# Swapping residues in an antibody Fv against a DUF1330 protein

The target was a DUF1330 domain-containing protein from Alphaproteobacteria: MAAYWIVRVNVLDADKLQAYAPLAAATVEAYGGEYLARGGASETTEGIDYARNVIVRWPDMKTAQKAYHSADYKHARQVLGDGADRLFVIVDGLPA

The starting binder was this antibody Fv: VH: EVQLVQSGAEVKKPGSSVKVSCKASGYTFTQSNLSWVRQAPGQGLEWMGEIQIRDGFTYYAQKFQGRVTITADESTSTAYMELSSLRSEDTAVYYCARLHLQRGEEDGYWGQGTLVTVSS VL: NFMLTQPHSVSESPGKTVTISCTRSSGSKSRMDVQWYQQRPGSAPTTVIYRNNKRPSGVPDRFSGSIDSSSNSASLTISGLKTEDEADYYCQSSHSFLYVFVFGGGTKLTVL

In silico complex, binder last:
Amino acid sequence: MAAYWIVRVNVLDADKLQAYAPLAAATVEAYGGEYLARGGASETTEGIDYARNVIVRWPDMKTAQKAYHSADYKHARQVLGDGADRLFVIVDGLPA
Amino acid sequence: EVQLVQSGAEVKKPGSSVKVSCKASGYTFTQSNLSWVRQAPGQGLEWMGEIQIRDGFTYYAQKFQGRVTITADESTSTAYMELSSLRSEDTAVYYCARLHLQRGEEDGYWGQGTLVTVSS
Amino acid sequence: NFMLTQPHSVSESPGKTVTISCTRSSGSKSRMDVQWYQQRPGSAPTTVIYRNNKRPSGVPDRFSGSIDSSSNSASLTISGLKTEDEADYYCQSSHSFLYVFVFGGGTKLTVL
């Protein structure tokens, strides 16, 4: 049963986000994630607008959590610092 | 109809910079991302980079990292590509393009191209 | 991270069928997602096939695309060849982790 990172992002410091992004992508690759959305076009129909939206699919919840709590991703988050306002949730998917 | 209209041809000296504009119309500017692609005389297409319009995030091909800067201005629906430290081998036609042919989209629109000639 | 290889040129007579190949280098295991562009002399490229086998509105149905996962390749097929089809053709794909767009070297189609 797949699990997902769902991340909504407003950019506060473009240089920090630009430095963060390749580190995050490397973590996603190393732990077997798959980008389903990565800053593509979006329309906010209700609620607070977030200009950048990211979805990563993971094989399961344990893997999604392991990637988030990994040393690699912790380093990526340190590089991001206060460079973005994010809503970050790890969610369990529906059965196939 | 979707249109991408680029600025006119330029002649530049080696070591200088060029900034090409791409004005979008016929769609909501933030609903697509814009790439820049160049083509040297008699050569193929070469992707340079892309800007994600809503958030300003950019990706650059490794070959151009450090020399190219892509920006956009939502208020004028215009994207820009600036290439610095120009050399003669940067002589090319430069295109802006919508290259995201994702599920449910029929993208693939290109600007008319901008010839940049770098001569000593 | 990967390369797309096309034949440098192909030629065929009007009314016949031509196939242009696009082979992805062996380093990639991701599902192919290939676009095809036509470029006439002096003009910007235009899309003739997207997402492997879809035609944009206005592209004649004699243009078709396919992929072959076993050979890691894509093909553009043009049937009922017309002199107006004489152009350069480029395949293009992307790499999601590196976020790059890769073009093939291009194929010059001559209609004799």

Binder residues carry the prefix HC (heavy chain) or LC (light chain), and unprefixed residues belong to the target. Numbering is sequential along each chain. All structures and effects on binding were computed, not measured.

The site combined a helical face, spanning L17 to E29, with strands and loops spanning Y35 to T44 and D49 to R52. At the start, CDR-H2 reached from Q18 across R52 to S42, while CDR-L3 lay against V28, E29, Y35 and the backbone of R38. Each candidate was made from the incumbent, the best design so far.

## HC R54Y

Against the incumbent, HC R54Y likely lost on binding by a wide margin. This CDR-H2 arginine had formed a salt bridge with D49, hydrogen-bonded to S42 and rested against A51. With tyrosine, the binder could not be placed reliably, plausibly because a neutral ring cannot replace the charge facing D49.

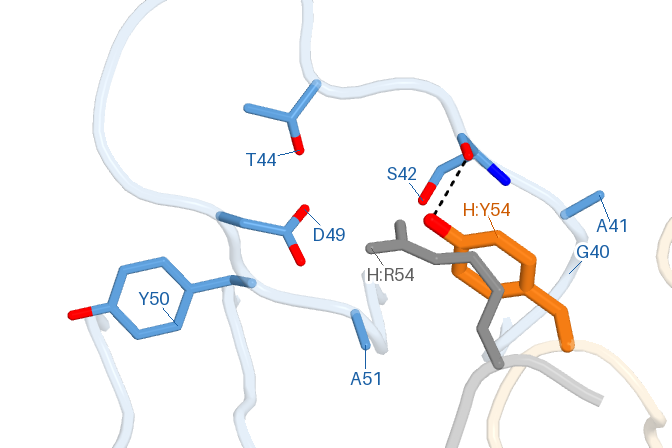
HC R54Y is shown near S42, D49 and A51, with the old side chain gray, the new one orange and target residues blue. Each close-up shows one of several predicted models, with close polar atoms joined by dashes; the discussion ignores those that don't recur across predictions.

## HC S32F

The predicted binding outcome for HC S32F, compared with the incumbent, was a loss. Serine and phenylalanine at this CDR-H1 position both only grazed A41, so the contacts did not explain the decline.

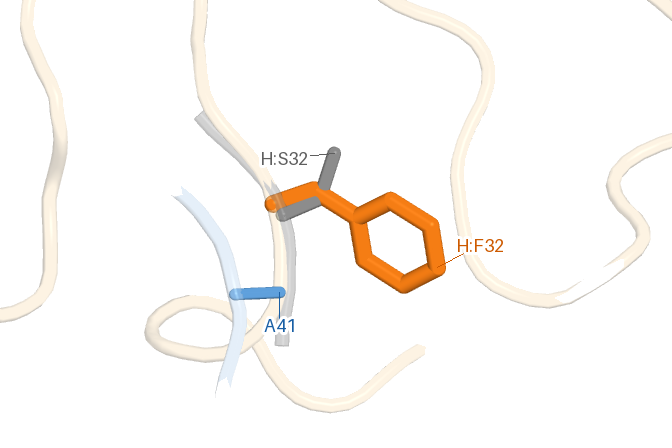
HC S32F is shown beside A41.

## HC Q52N + HC Y59D

Modelled binding after HC Q52N + HC Y59D deteriorated sharply. In CDR-H2, the glutamine had hydrogen-bonded to the backbone of R38 and G39, and both original residues had hydrogen-bonded to R52. No dependable complex emerged. The shorter side chains may have fallen short of these partners, though their effects could not be separated.

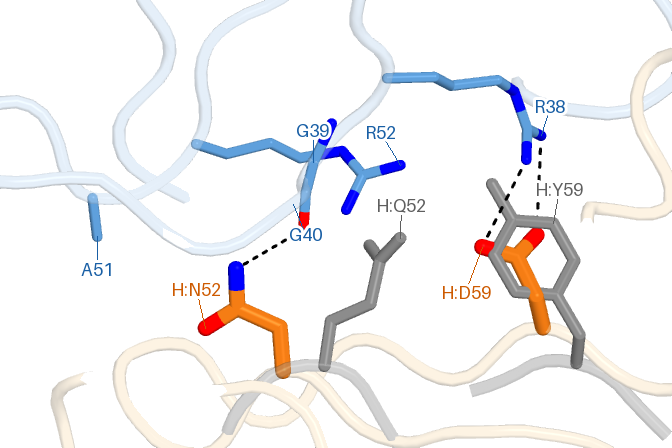
HC Q52N + HC Y59D is shown with R38, G39 and R52.

## HC S32N + HC N33Y

Set against the incumbent, HC S32N + HC N33Y likely lost heavily on binding. These CDR-H1 residues had skimmed the target loop, HC S32 at A41 and HC N33 along G39 to A41. The candidate's placement was uncertain. Tyrosine may have crowded the loop, but neither swap was tested alone.

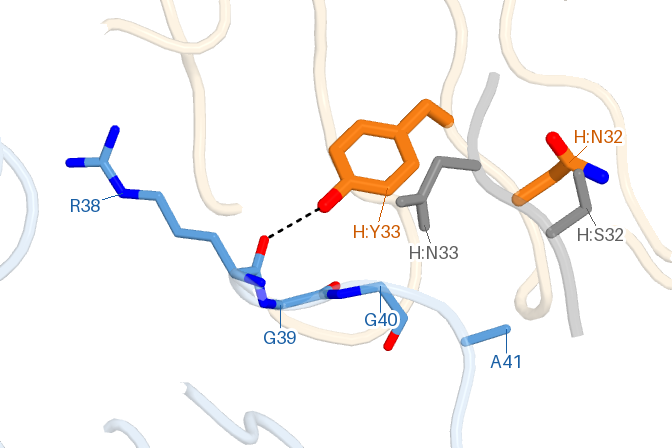
HC S32N + HC N33Y is shown along R38 to A41.

## HC F57R

For HC F57R, the computed outcome was a large loss in binding relative to the incumbent. The CDR-H2 phenylalanine had nestled among L17, Q18, A21 and R52, and without it the binder found no convincing position. Arginine probably suited this partly nonpolar patch poorly and brought a like charge near R52.

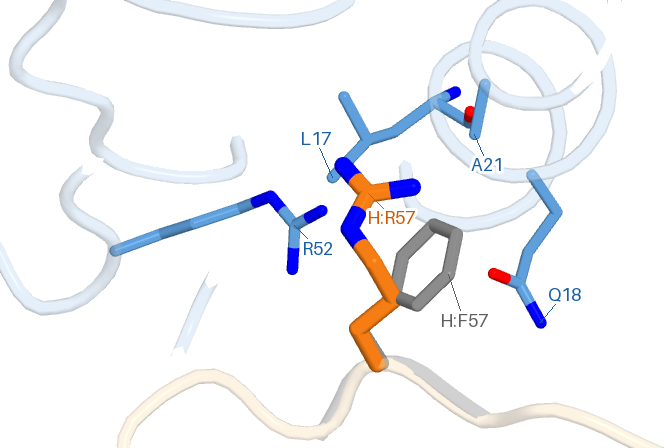
HC F57R, laid onto the earlier design's pose, is shown with L17, Q18, A21 and R52.

## HC T58P + LC F97A

Predicted binding fell steeply after HC T58P + LC F97A. HC T58 in CDR-H2 had hydrogen-bonded to Q18 through backbone and side chain. LC F97 in CDR-L3 had pressed against V28, E29 and Y35, with a backbone hydrogen bond to R38. The new complex was poorly defined. Proline lacks both a hydroxyl and a backbone NH, and alanine offers little packing surface, so either could have contributed.

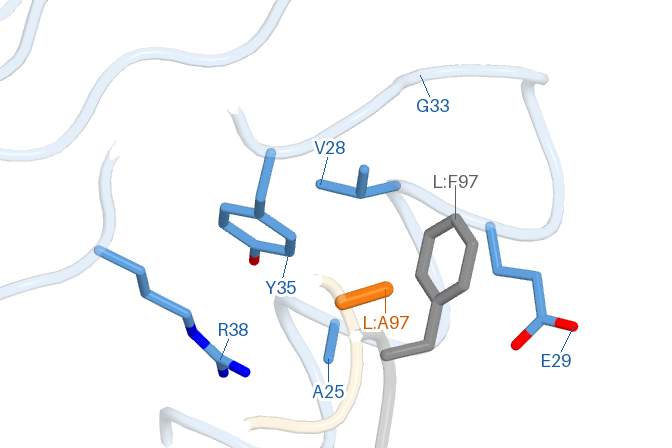
LC F97A is shown with V28, E29, Y35 and R38.

## HC D55F

Against the incumbent, HC D55F likely lost on binding. The CDR-H2 aspartate had lain against A51 and R52 and formed a salt bridge with the latter. No trustworthy arrangement was found for the candidate, perhaps because R52 had lost its countercharge.

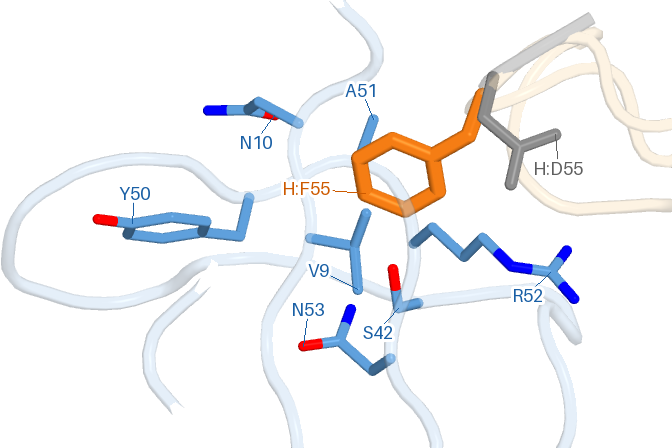
HC D55F, laid onto the earlier design's pose, is shown near A51 and R52.

## HC Y59Q

With the incumbent as reference, the expected binding outcome for HC Y59Q was a large loss. The tyrosine had hydrogen-bonded to R52, and its replacement left the binding mode unresolved. Glutamine can also form hydrogen bonds, which suggested that the ring's reach or rigidity mattered. The earlier pair containing HC Y59D fitted that reading.

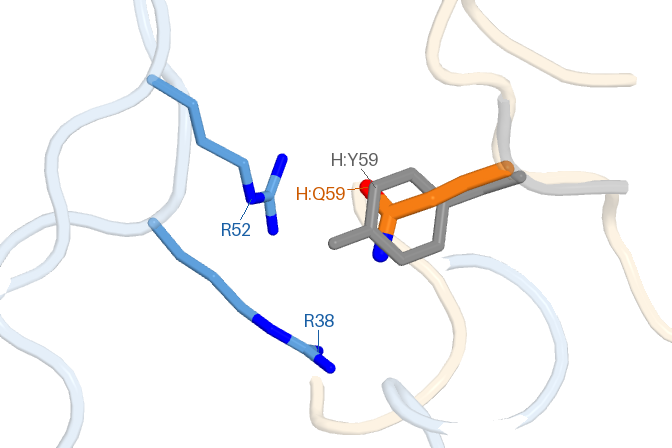
HC Y59Q is shown with R38 and R52.

## LC S96I

Modelled binding after LC S96I improved. This CDR-L3 position kept its backbone hydrogen bond to R38, and isoleucine added packing against Y35. A branched hydrocarbon probably covered the aromatic ring better than a small, polar serine could. The swap was carried forward.

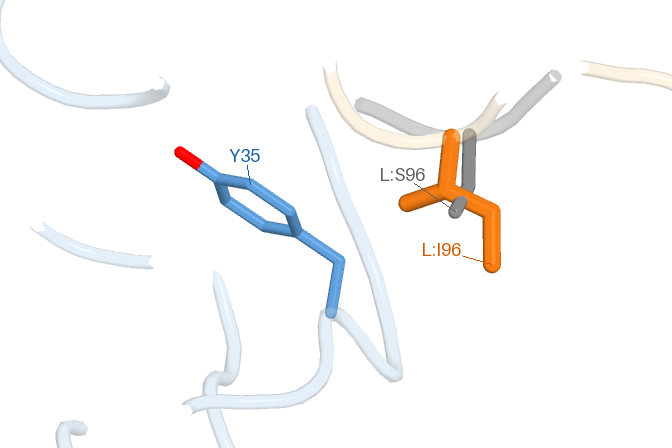
LC S96I is shown beside Y35.

## LC F97L

Against the new incumbent, LC F97L likely lost on binding. Leucine retained the contacts with E29 and Y35 and the backbone hydrogen bond to R38. It gave up V28 without finding another partner, which may account for the loss.

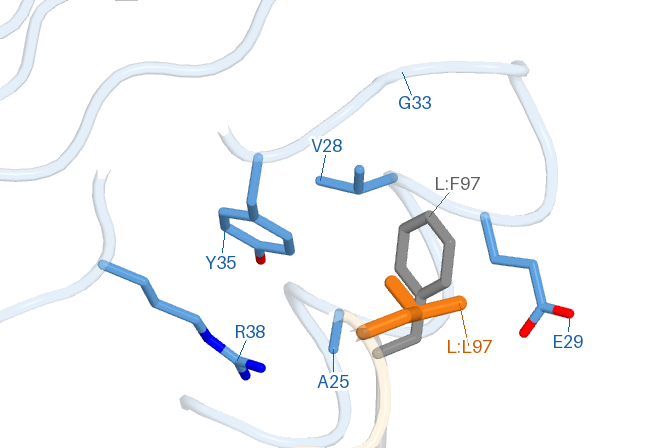
LC F97L is shown with V28, E29 and Y35.

## LC F97T

The predicted binding outcome for LC F97T was a gain over the incumbent. Threonine gave up V28 and E29 but met A25, keeping Y35 and the backbone hydrogen bond to R38. Elsewhere, LC I96 gained packing against R38, and HC Q31 hydrogen-bonded to the backbone of S42. Since leucine had not helped, shrinking the side chain seemed insufficient; threonine's compact, branched shape may have let the Fv settle differently. It joined LC S96I in the incumbent.

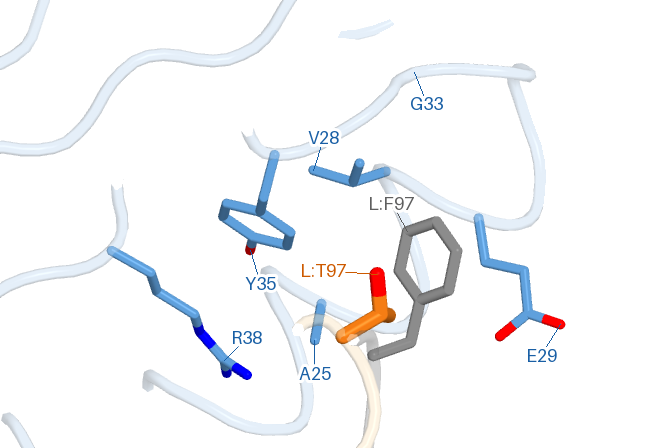
LC F97T is shown with A25, Y35 and R38.

## HC N33R

Computed binding deteriorated greatly after HC N33R. Asparagine had brushed G40 and A41, whereas arginine held no consistent contact. The HC R54 salt bridge to D49 disappeared, as did hydrogen bonds from HC Q52 to R52 and HC Q31 to S42. New contacts from HC Q52 to G39 and LC T97 to V28 and E29 did not compensate. Bulk here may have displaced neighbouring residues, consistent with the pair containing HC N33Y.

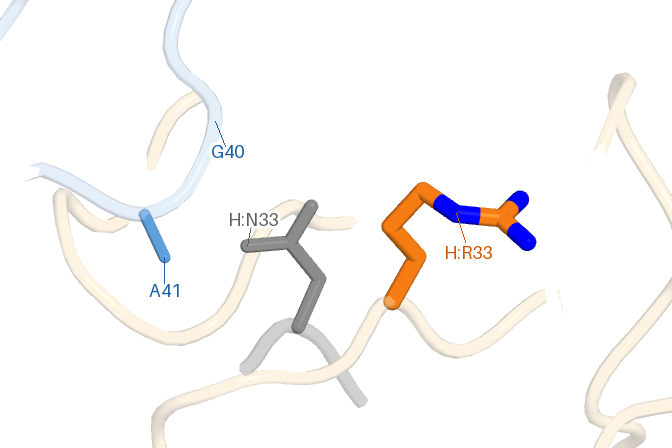
HC N33R is shown near G40 and A41.

## HC T30R

Compared with the incumbent, HC T30R likely lost on binding. This CDR-H1 position traded a glancing contact with A41 for one with D49, without forming a salt bridge. HC Q52 gained a hydrogen bond to the G39 backbone and LC I96 reached A37, but HC Q31 lost S42 and HC D55 lost A51. Simply bringing a positive charge near D49 was apparently not enough.

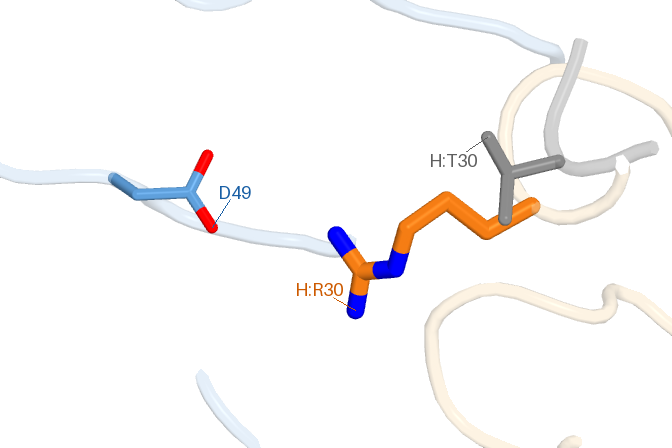
HC T30R is shown near D49.

## HC F57N

For HC F57N, the modelled outcome was a large loss in binding against the incumbent. The ring that had lain among L17, Q18, A21 and R52 was gone, and the Fv could not be positioned with confidence. Both a charged and a neutral polar replacement had now fared badly, pointing to lost nonpolar packing as the shared cause.

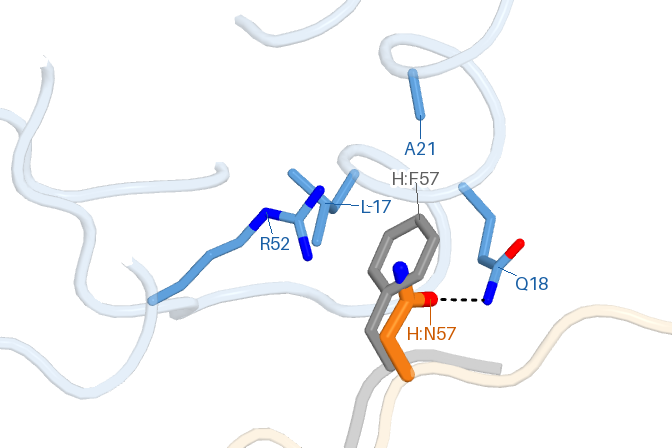
HC F57N is shown with L17, Q18, A21 and R52.

## HC Q52L

Predicted binding dropped sharply after HC Q52L. Leucine lay against G39 and G40 but could not reproduce glutamine's hydrogen bonds to R52 and the R38 backbone. The bond from HC Q31 to S42 also vanished. This position appeared to need a polar tip as well as shape.

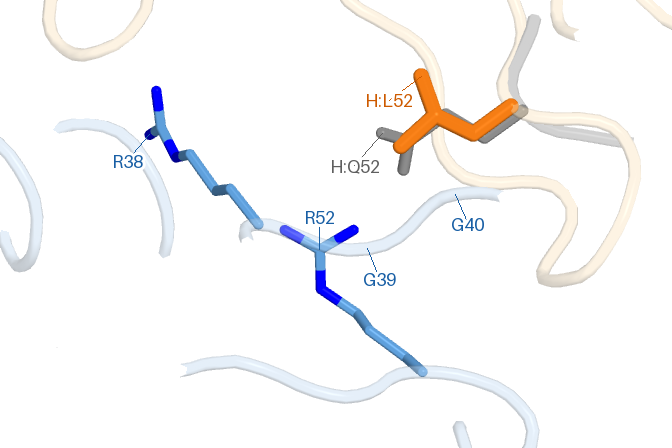
HC Q52L is shown with R38, G39, G40 and R52.

## LC K54Q + LC L98W

Against the incumbent, LC K54Q + LC L98W likely won on binding. LC position 54, in CDR-L2, had no lasting target contact before or after. In CDR-L3, leucine had only grazed R38, whereas tryptophan covered A25, A26 and E29 and hydrogen-bonded to E29. HC N33 and HC Q102 also gained hydrogen bonds to the backbones of G39 and R38, respectively. A broad indole with an NH donor plausibly suited this alanine and glutamate surface, although neither swap was isolated. Both were kept.

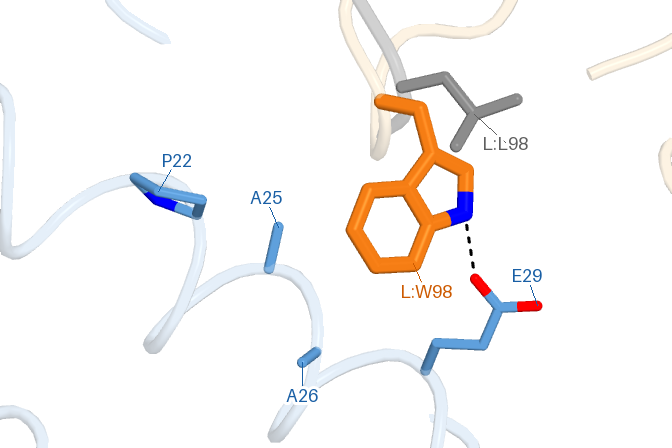
LC L98W is shown with P22, A25, A26 and E29.

## LC K54Q + LC S96I + LC F97T + LC L98W

The best design overall carried these four swaps. Its interface was confidently modelled, and its predicted binding was far better than that of the start.

Its sequence was: VH: EVQLVQSGAEVKKPGSSVKVSCKASGYTFTQSNLSWVRQAPGQGLEWMGEIQIRDGFTYYAQKFQGRVTITADESTSTAYMELSSLRSEDTAVYYCARLHLQRGEEDGYWGQGTLVTVSS VL: NFMLTQPHSVSESPGKTVTISCTRSSGSKSRMDVQWYQQRPGSAPTTVIYRNNQRPSGVPDRFSGSIDSSSNSASLTISGLKTEDEADYYCQSSHITWYVFVFGGGTKLTVL

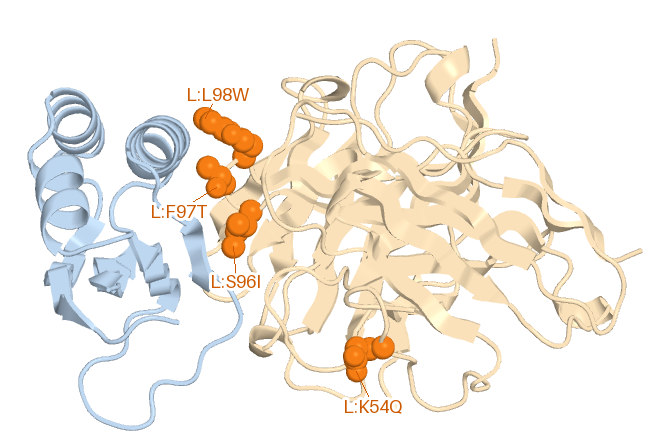
The final complex is shown with the target pale blue, the binder pale orange and side chains that differ from the start as orange spheres.

## What this target wants from a binder

The predictions favored keeping CDR-H2 intact. That meant an amide at HC Q52 for R52 and the R38 backbone, a positive HC R54 for D49, and a negative HC D55 and long, hydrogen-bonding HC Y59 for R52. It also meant a nonpolar ring at HC F57 against L17 and A21. HC T58 bonded to Q18, though it was never changed alone.

In CDR-L3, they favored a branched hydrophobe at LC 96 against Y35, a compact threonine at LC 97 near A25 and, with the caveat of its paired swap, tryptophan at LC 98 across A25, A26 and E29. They disfavored bulky CDR-H1 replacements beside the G39 to A41 loop, polar residues at HC 57, and trading CDR-H2 salt bridges or hydrogen bonds for hydrophobic bulk.